# Side-chain chemistry of a minibinder against an actinomycete sigma subunit

The site considered here, on RNA polymerase subunit sigma from Actinomycetes, mixes nonpolar helical surface with charged side chains and loops. A binder has to cover the nonpolar groups without crowding them, while leaving nearby polar groups either a partner or access to water. The structures and outcomes below are all computed predictions, and none has been measured.

Target sequence: MADDQHDAFDRIYRHHHDAVRRFLGRRLAAAEVDDATAEVFVVAWRRHDELPAAHRVLPWLYGVARLVLANEFRRARRADQLAHRVGTLADAPPPDTPAAVVDRLTVAQAFDTLPERDQEVLRLVAWEQLTTAEVAVALGCARTTAAMRISRAGKRLARALDRPATTPIEQGVH

Starting minibinder, 73 residues: MSLVKEVFKLIDEADILQELGVVRIGGKFVLPGKSKEELKKMKEEKLENSKINGRVSEESIERVFEVLEKLVD

Modelled complex:
């Protein structure tokens, strides 16, 4: 009945709104988060007949959020230039720099050298703490494909961490 | 979990360092324009938000602010 579908969607919204908002807040400027969150749930409402089983709803919503993000990133890239991380840009740190600062900035620089697709799958694992099966739902791909992408991205990250700090421009980022 | 989750602790901490304005001046990493009182307030805000948002653990916030205190006399 129509009231049952409305009640079921209201439960999904209440249960998952904060997780979706945090997902978008990790990836968008604060000013854009609320509109993007609303757009995710508008899309979910329009496709509510296609919602998966309850335990897969959140990774499915992350898949919708990824599409909303793609539109936001495309718009942002046309409006803004790519910003570089501050810190260990190609130069060795001074000897008296705290090791903790060097380690963190070096690791972040290495991560930034990865292709965006690799960064995305690593974020899903680390930030959203998705299993391989949940990543597959979020990416809209087979579980074996998700496993392969996670493994590849992890290996590329490990290789980037083993290299001395250099400018990523020489490789043609992206 | 894997190396990825452990590495992301460092990535997340680096993002906080950069958000708060750690920059390189004269071959040193510094935190210009911040006082110890401002750091204390910022730390309290990050700890409260960690309880709500869950992205960065309280342990990571403590480690970052230990580092930042070394950059501010």
């Amino acid at each position: 009945m129509a009231d049952d579908q409305h009640d079921a969607f209201d439960r999904i919204y209440r249960h998952h709104h904060d997780a979706v908002r945090r997902f978008l807040g990790r990836r968008l400027a604060a000013a854009e988060v609320d509109d993007a969150t609303a757009e995710v749930f508008v899309v979910a409402w329009r496709r509510h007949d296609e919602l998966p089983a309850a335990h897969r709803v959140l990774p499915w919503l992350y898949g919708v959020a990824r599409l909303v993000l793609a539109n936001e990133f495309r718009r942002a890239r046309r409006a803004d230039q790519l910003a570089h991380r501050v810190g260990t840009l190609a130069d060795a740190p001074p000897p008296d720099t705290p090791a903790a600062v060097v380690d963190r900035l070096t690791v972040a620089q290495a991560f930034d050298t990865l292709p965006e697709r690799d960064q995305e799958v690593l974020r899903l694992v680390a930030w959203e703490q998705l299993t391989t099966a949940e990543v597959a739902v979020a990416l809209g791909c087979a579980r074996t494909t998700a496993a392969m992408r996670i493994s590849r991205a992890g290996k590329r990250l490990a290789r980037a961490l083993d290299r001395p700090a250099t400018t990523p421009i020489e490789q043609g980022v992206h | 979990m894997s190396l990825v989750k452990e590495v992301f602790k460092l990535i997340d901490e680096a993002d906080i360092l950069q958000e708060l304005g750690v920059v390189r001046i004269g071959g040193k990493f510094v935190l210009p324009g911040k006082s110890k009182e401002e750091l204390k307030k910022m730390k309290e805000e990050k700890l409260e938000n960690s309880k709500i948002n869950g992205r960065v653990s309280e342990e990571s916030i403590e480690r970052v602010f230990e580092v930042l205190e070394k950059l501010v006399d």

Each variant is made from, and compared with, the best design so far, called the template. Mutations always refer to the binder.

## 1. G27M and R55N

Binder Gly27 only grazes target Pro94 and Thr97, while Arg55, in another binder loop, lies against target Arg26 and Trp127. The double mutation is predicted to weaken binding. Met27 reaches target Pro94, but Asn55 keeps only a faint contact with Arg26. Losing the long arginine may cost more than methionine adds, although neither mutation is tested alone.

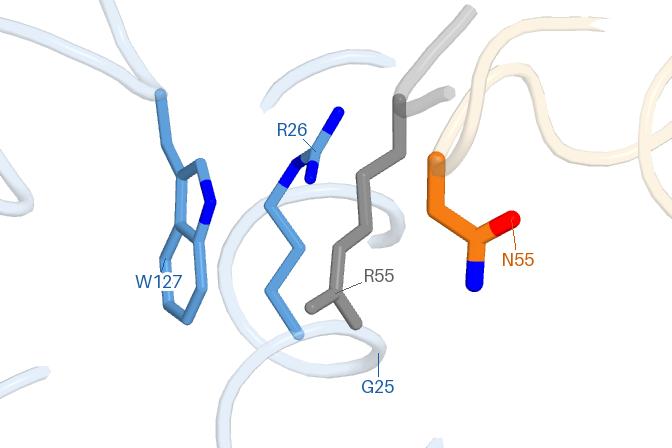
R55N near target Gly25, Arg26 and Trp127, with the old side chain gray, the new one orange and target residues blue. Each close-up shows one of several predicted models, with close polar atoms joined by dashes; some don't hold up in repeat predictions, and the text doesn't count them.

## 2. F8M and I52W

Phe8, in the binder's first helix, sits among target Phe111, Leu122, Arg123, Ala126 and Trp127; Ile52, in its second helix, skims target Arg22. Predicted affinity is essentially unchanged, and the template stays. Met8 retains those neighbors except Trp127, Trp52 meets target Arg21, Arg22 and Gly25, and binder Arg55 gains a hydrogen bond to the target's Arg26 backbone. Flexible methionine may substitute adequately for the ring, or the gains elsewhere may offset a loss.

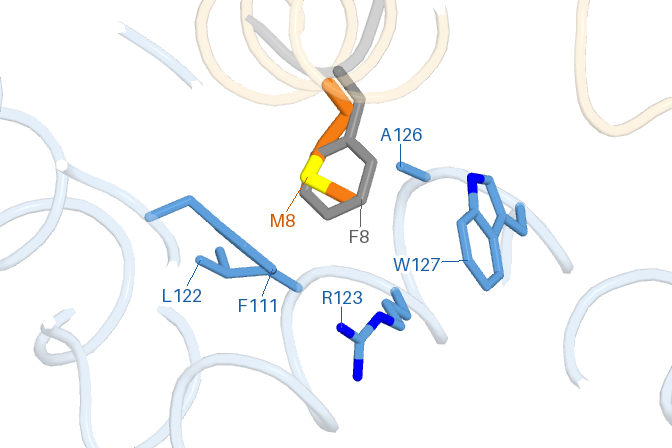
F8M among target Phe111, Leu122, Arg123, Ala126 and Trp127.

## 3. D12I

Asp12, in the binder's first helix, forms a hydrogen bond with target Trp127. The variant comes out far behind in the prediction and cannot be placed reliably. Isoleucine cannot accept a hydrogen bond from the indole NH, which probably removes an interaction that orients the helix.

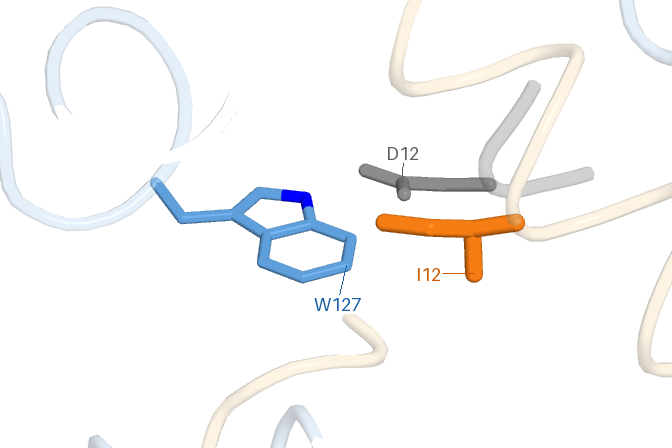
D12I beside target Trp127.

## 4. E13W

Binder Glu13 lies along target Arg104 and forms a salt bridge with it. With tryptophan, predicted affinity is much lower, and the binding mode is uncertain. An indole can stack against arginine, but here that apparently does not replace the charge pair.

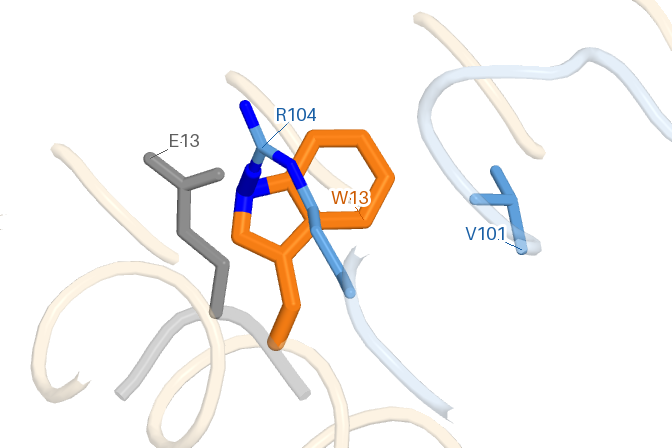
E13W near target Val101 and Arg104.

## 5. I11F

Ile11, on the nonpolar face of the binder's first helix, contacts target Val107 and Phe111. The mutation is predicted to weaken binding greatly, and no dependable complex emerges. Since phenylalanine is also hydrophobic, the likely difficulty is fitting its larger, rigid ring.

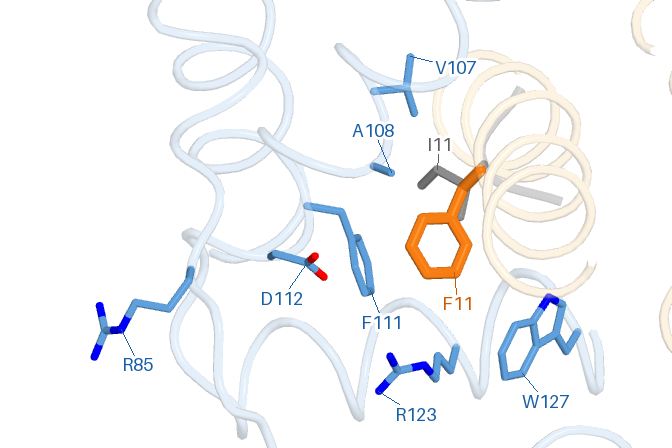
I11F with target Val107, Ala108, Phe111 and Trp127.

## 6. V7E and G27Q

Binder Val7 rests against target Leu157 and Leu161, and binder Gly27 lies at the fringe of target Pro94 and Thr97. The pair falls far behind in the prediction, with no trustworthy geometry. Burying a carboxylate against leucines is a plausible cause, though a contribution from Gln27 cannot be excluded.

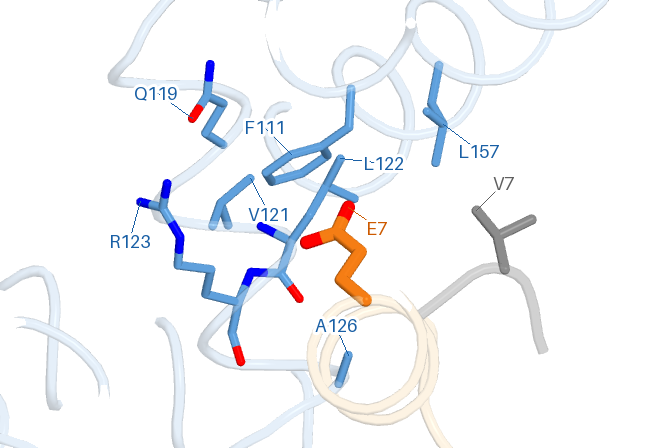
V7E, with the variant laid onto the template's pose, near target Phe111, Leu122 and Leu157.

## 7. I11T and K28N

Binder Ile11 touches target Val107 and Phe111, whereas Lys28, in the binder's second strand, only brushes target Pro94 and Asp96. Predicted affinity drops sharply, and the new contacts cannot be assigned. Threonine is smaller and more polar than isoleucine. Together with I11F, this suggests that position 11 needs a closely matched aliphatic group, although K28N may share the blame.

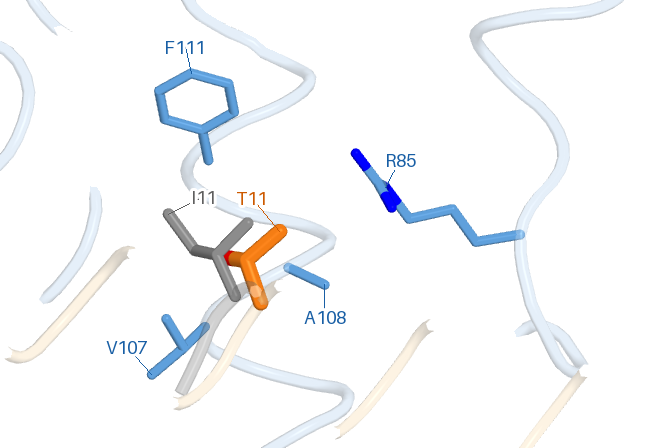
I11T with target Arg85, Val107, Ala108 and Phe111.

## 8. L17H

Leu17, farther along the binder's first helix, leans on target Arg104. Histidine is predicted to weaken binding, and the binder's placement becomes unclear. Leucine probably suits the aliphatic stretch of the arginine side chain better than a polar imidazole does.

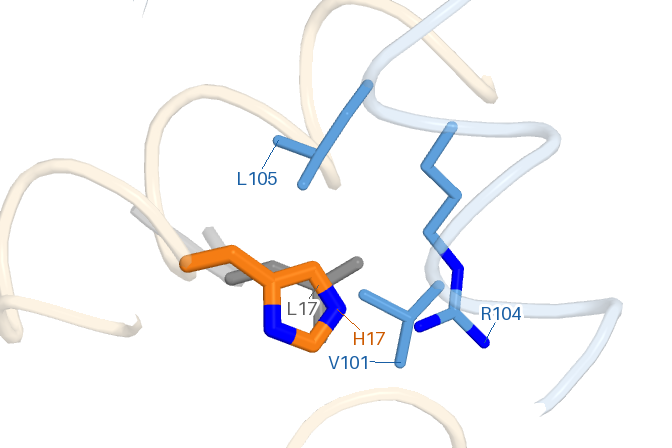
L17H near target Val101, Arg104 and Leu105.

## 9. F8L

Binder Phe8 occupies the pocket lined by target Phe111, Leu122, Arg123, Ala126 and Trp127. Leucine gives much lower predicted affinity and no well-defined complex. Hydrophobicity alone seems insufficient: branched leucine may lack the reach of phenylalanine or of the methionine in variant 2.

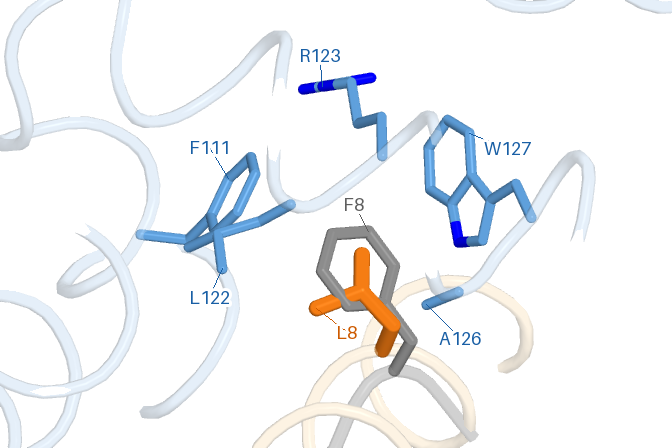
F8L among target Phe111, Leu122, Arg123, Ala126 and Trp127.

## 10. F8E

Glutamate now replaces the same binder ring, whose neighbors include target Phe111 and Arg123. The variant comes out far behind in the prediction, with its orientation unresolved. Any attraction to Arg123 is presumably outweighed by the loss of the ring and the cost of stripping water from a charge in a largely nonpolar pocket.

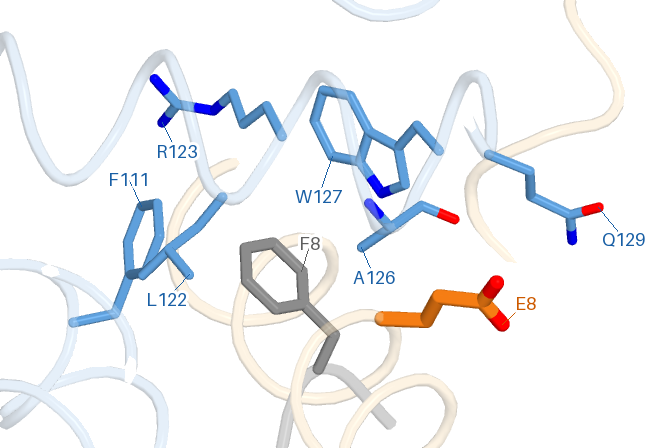
F8E with target Phe111, Leu122, Arg123, Trp127 and Gln129.

## 11. L3F

Leu3, near the start of the binder's first helix, makes no consistent contact with the target. The mutation is predicted to strengthen binding, and this variant becomes the template. Phe3 lies against target Leu157, Ala158 and Leu161. The larger ring probably spans a gap that leucine leaves open, extending the hydrophobic patch beside binder Val7.

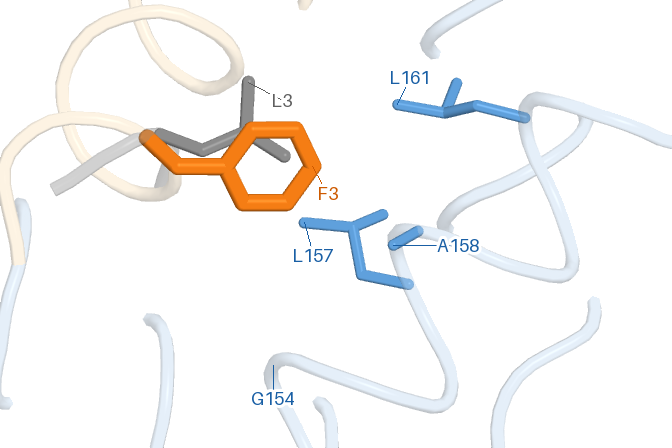
L3F near target Gly154, Leu157, Ala158 and Leu161.

## 12. Q18R and F29Y

Gln18, in the binder's first helix, contacts target Arg85 and Leu105; Phe29, in its second strand, contacts target Thr97, Val101 and Leu105. Predicted affinity is much higher, and both mutations join L3F in the template.

Arg18 forms a salt bridge with target Asp112, Tyr29 hydrogen-bonds to target Asp103, and both still touch Leu105. The binder also shifts, bringing its Arg24 into a salt bridge with target Asp103 and its Leu17 against target Leu105. Supplying partners for the aspartates while keeping Leu105 covered probably explains the gain, which cannot be assigned to either mutation alone.

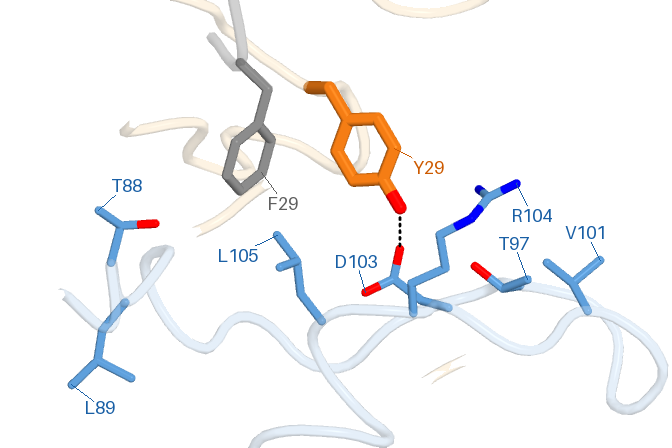
F29Y with target Thr97, Val101, Asp103 and Leu105.

## 13. L10Y and K28R

In the new template, binder Leu10 sits against target Val102 and Val107, and binder Lys28 has no stable partner on the target. The variant comes out behind in the prediction. Tyr10 meets target Asp103, Arg104 and Val107, and Arg28 reaches target Pro94. The binder moves, gaining contacts with target Thr97, Pro98 and Val101, but its Arg24 and Tyr29 both release Asp103. The added contacts apparently fail to repay those polar interactions.

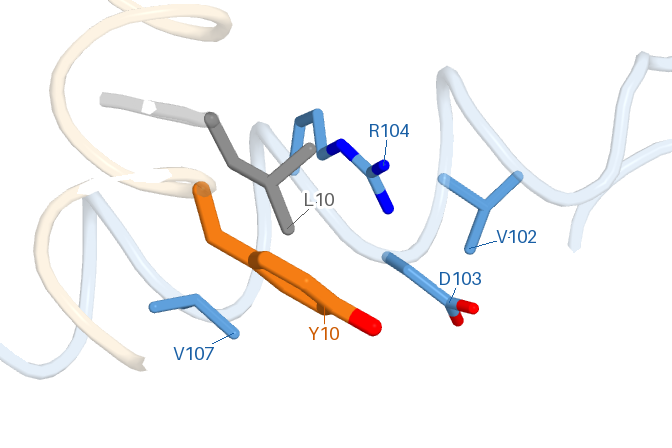
L10Y near target Val102, Asp103, Arg104 and Val107.

## 14. R24E

Arg24, in the binder's first strand, forms a salt bridge with target Asp103. Reversing its charge is predicted to weaken binding greatly. Glu24 merely skirts target Leu89 and Ala90. The binder shifts, losing the hydrogen bonds from its Tyr29 to Asp103 and from its Arg55 to the target's Arg26 backbone. Binder Lys28 pairs with target Asp96, and Tyr29 settles on target Thr97 and Val101, but these gains seem too small to offset replacing attraction to Asp103 with repulsion.

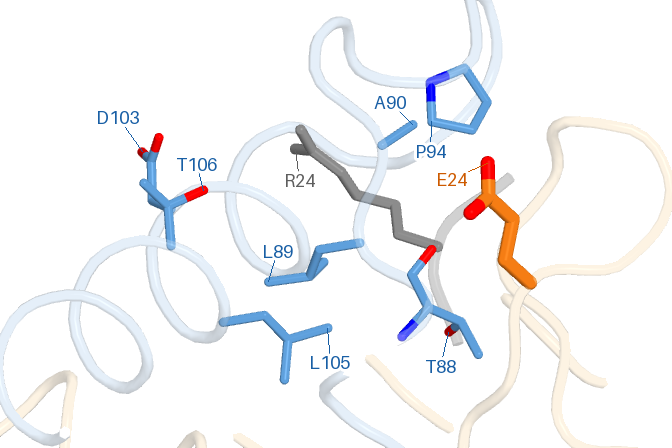
R24E with target Leu89, Ala90 and Asp103.

## 15. V4I and R24E

Binder Val4, in the first helix, touches target Leu122, while binder Arg24 pairs with target Asp103. Predicted affinity is far lower than the template's. Ile4 adds target Val125 to its contacts, but Glu24 finds no lasting partner, the binder shifts, and its Tyr29 again loses Asp103. Because R24E alone causes a large predicted loss, it probably dominates here, leaving the value of V4I unknown.

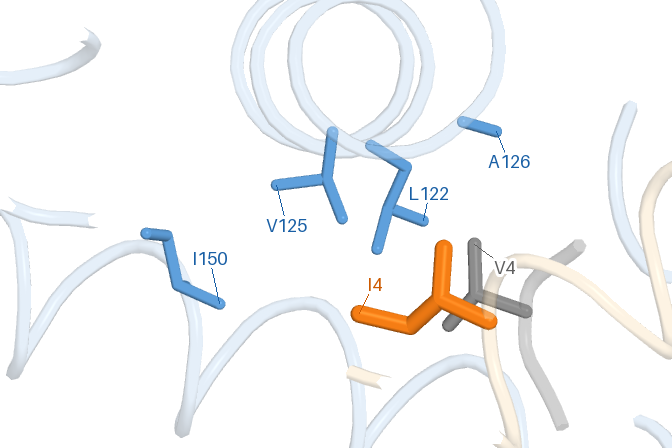
V4I near target Leu122, Val125, Ala126 and Ile150.

## 16. F8E and Y29L

Binder Phe8 fills the pocket around target Phe111 and Trp127, and binder Tyr29 hydrogen-bonds to target Asp103 while touching Leu105. The variant falls far behind in the prediction and has no reliable docked arrangement. Leucine cannot make the hydrogen bond, and variant 10 suggests that a charge at position 8 could account for much of the loss by itself.

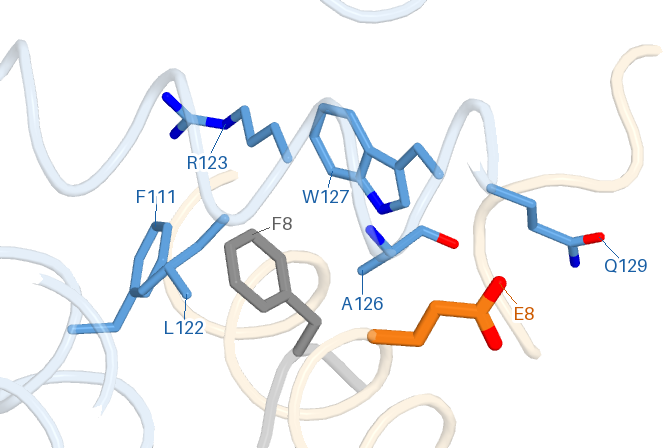
F8E among target Phe111, Leu122, Arg123, Ala126 and Trp127.

## 17. L10Y

Binder Leu10, which contacts target Val102 and Val107, is now mutated alone. Predicted affinity is lower, and the template is retained. Tyr10 keeps both neighbors and adds target Arg104, while binder Asn53 loses its close contact with target Gly25. These contacts do not clearly explain the result, but both Tyr10 variants are consistent with a preference for a smaller, aliphatic side chain.

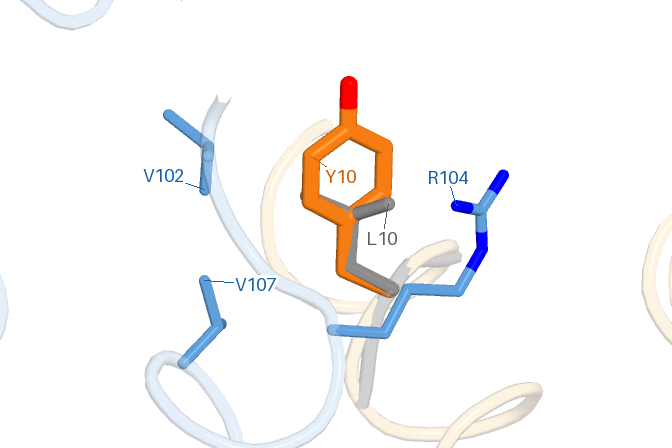
L10Y beside target Val102, Arg104 and Val107.

## The final design

The best design is variant 12, which carries L3F, Q18R and F29Y. Its predicted affinity is much higher than that of the starting design, and its interface is modelled with confidence.

Final sequence: MSFVKEVFKLIDEADILRELGVVRIGGKYVLPGKSKEELKKMKEEKLENSKINGRVSEESIERVFEVLEKLVD

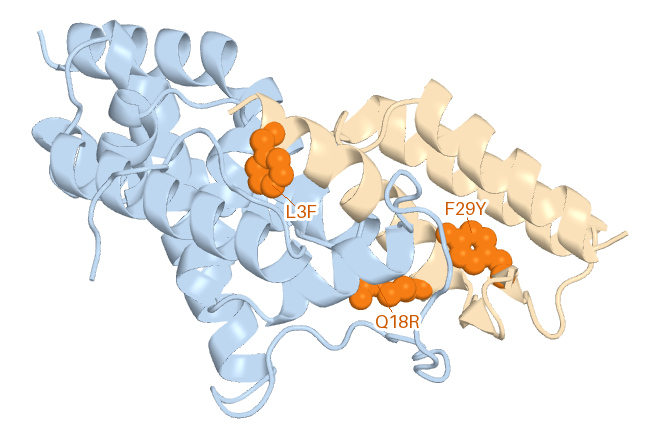
The final complex, with the target pale blue, the binder pale orange and the side chains changed by L3F, Q18R and F29Y as orange spheres.

## What the target asks of a binder

The predictions favor a first helix with a closely fitted nonpolar face. Binder Phe3 and Val7 cover target Leu157 and Leu161, binder Phe8 fills the pocket by target Phe111 and Trp127, and aliphatic residues suit positions 10, 11 and 17. Methionine may serve at position 8, but is seen only alongside I52W.

Around this core, the predictions favor matched polar groups: a hydrogen-bond acceptor at binder position 12 for target Trp127, an acid at 13 for target Arg104, and arginine at 24 for target Asp103. Arginine at 18 and tyrosine at 29, favored as a pair, engage target Asp112 and Asp103 respectively.

They disfavor charge on the nonpolar face, leucine at position 8, bulky rings at 10 or 11, histidine at 17 and an acid at 24. Additional contacts are generally a poor trade in these models when they cost an existing salt bridge or hydrogen bond, particularly at target Asp103.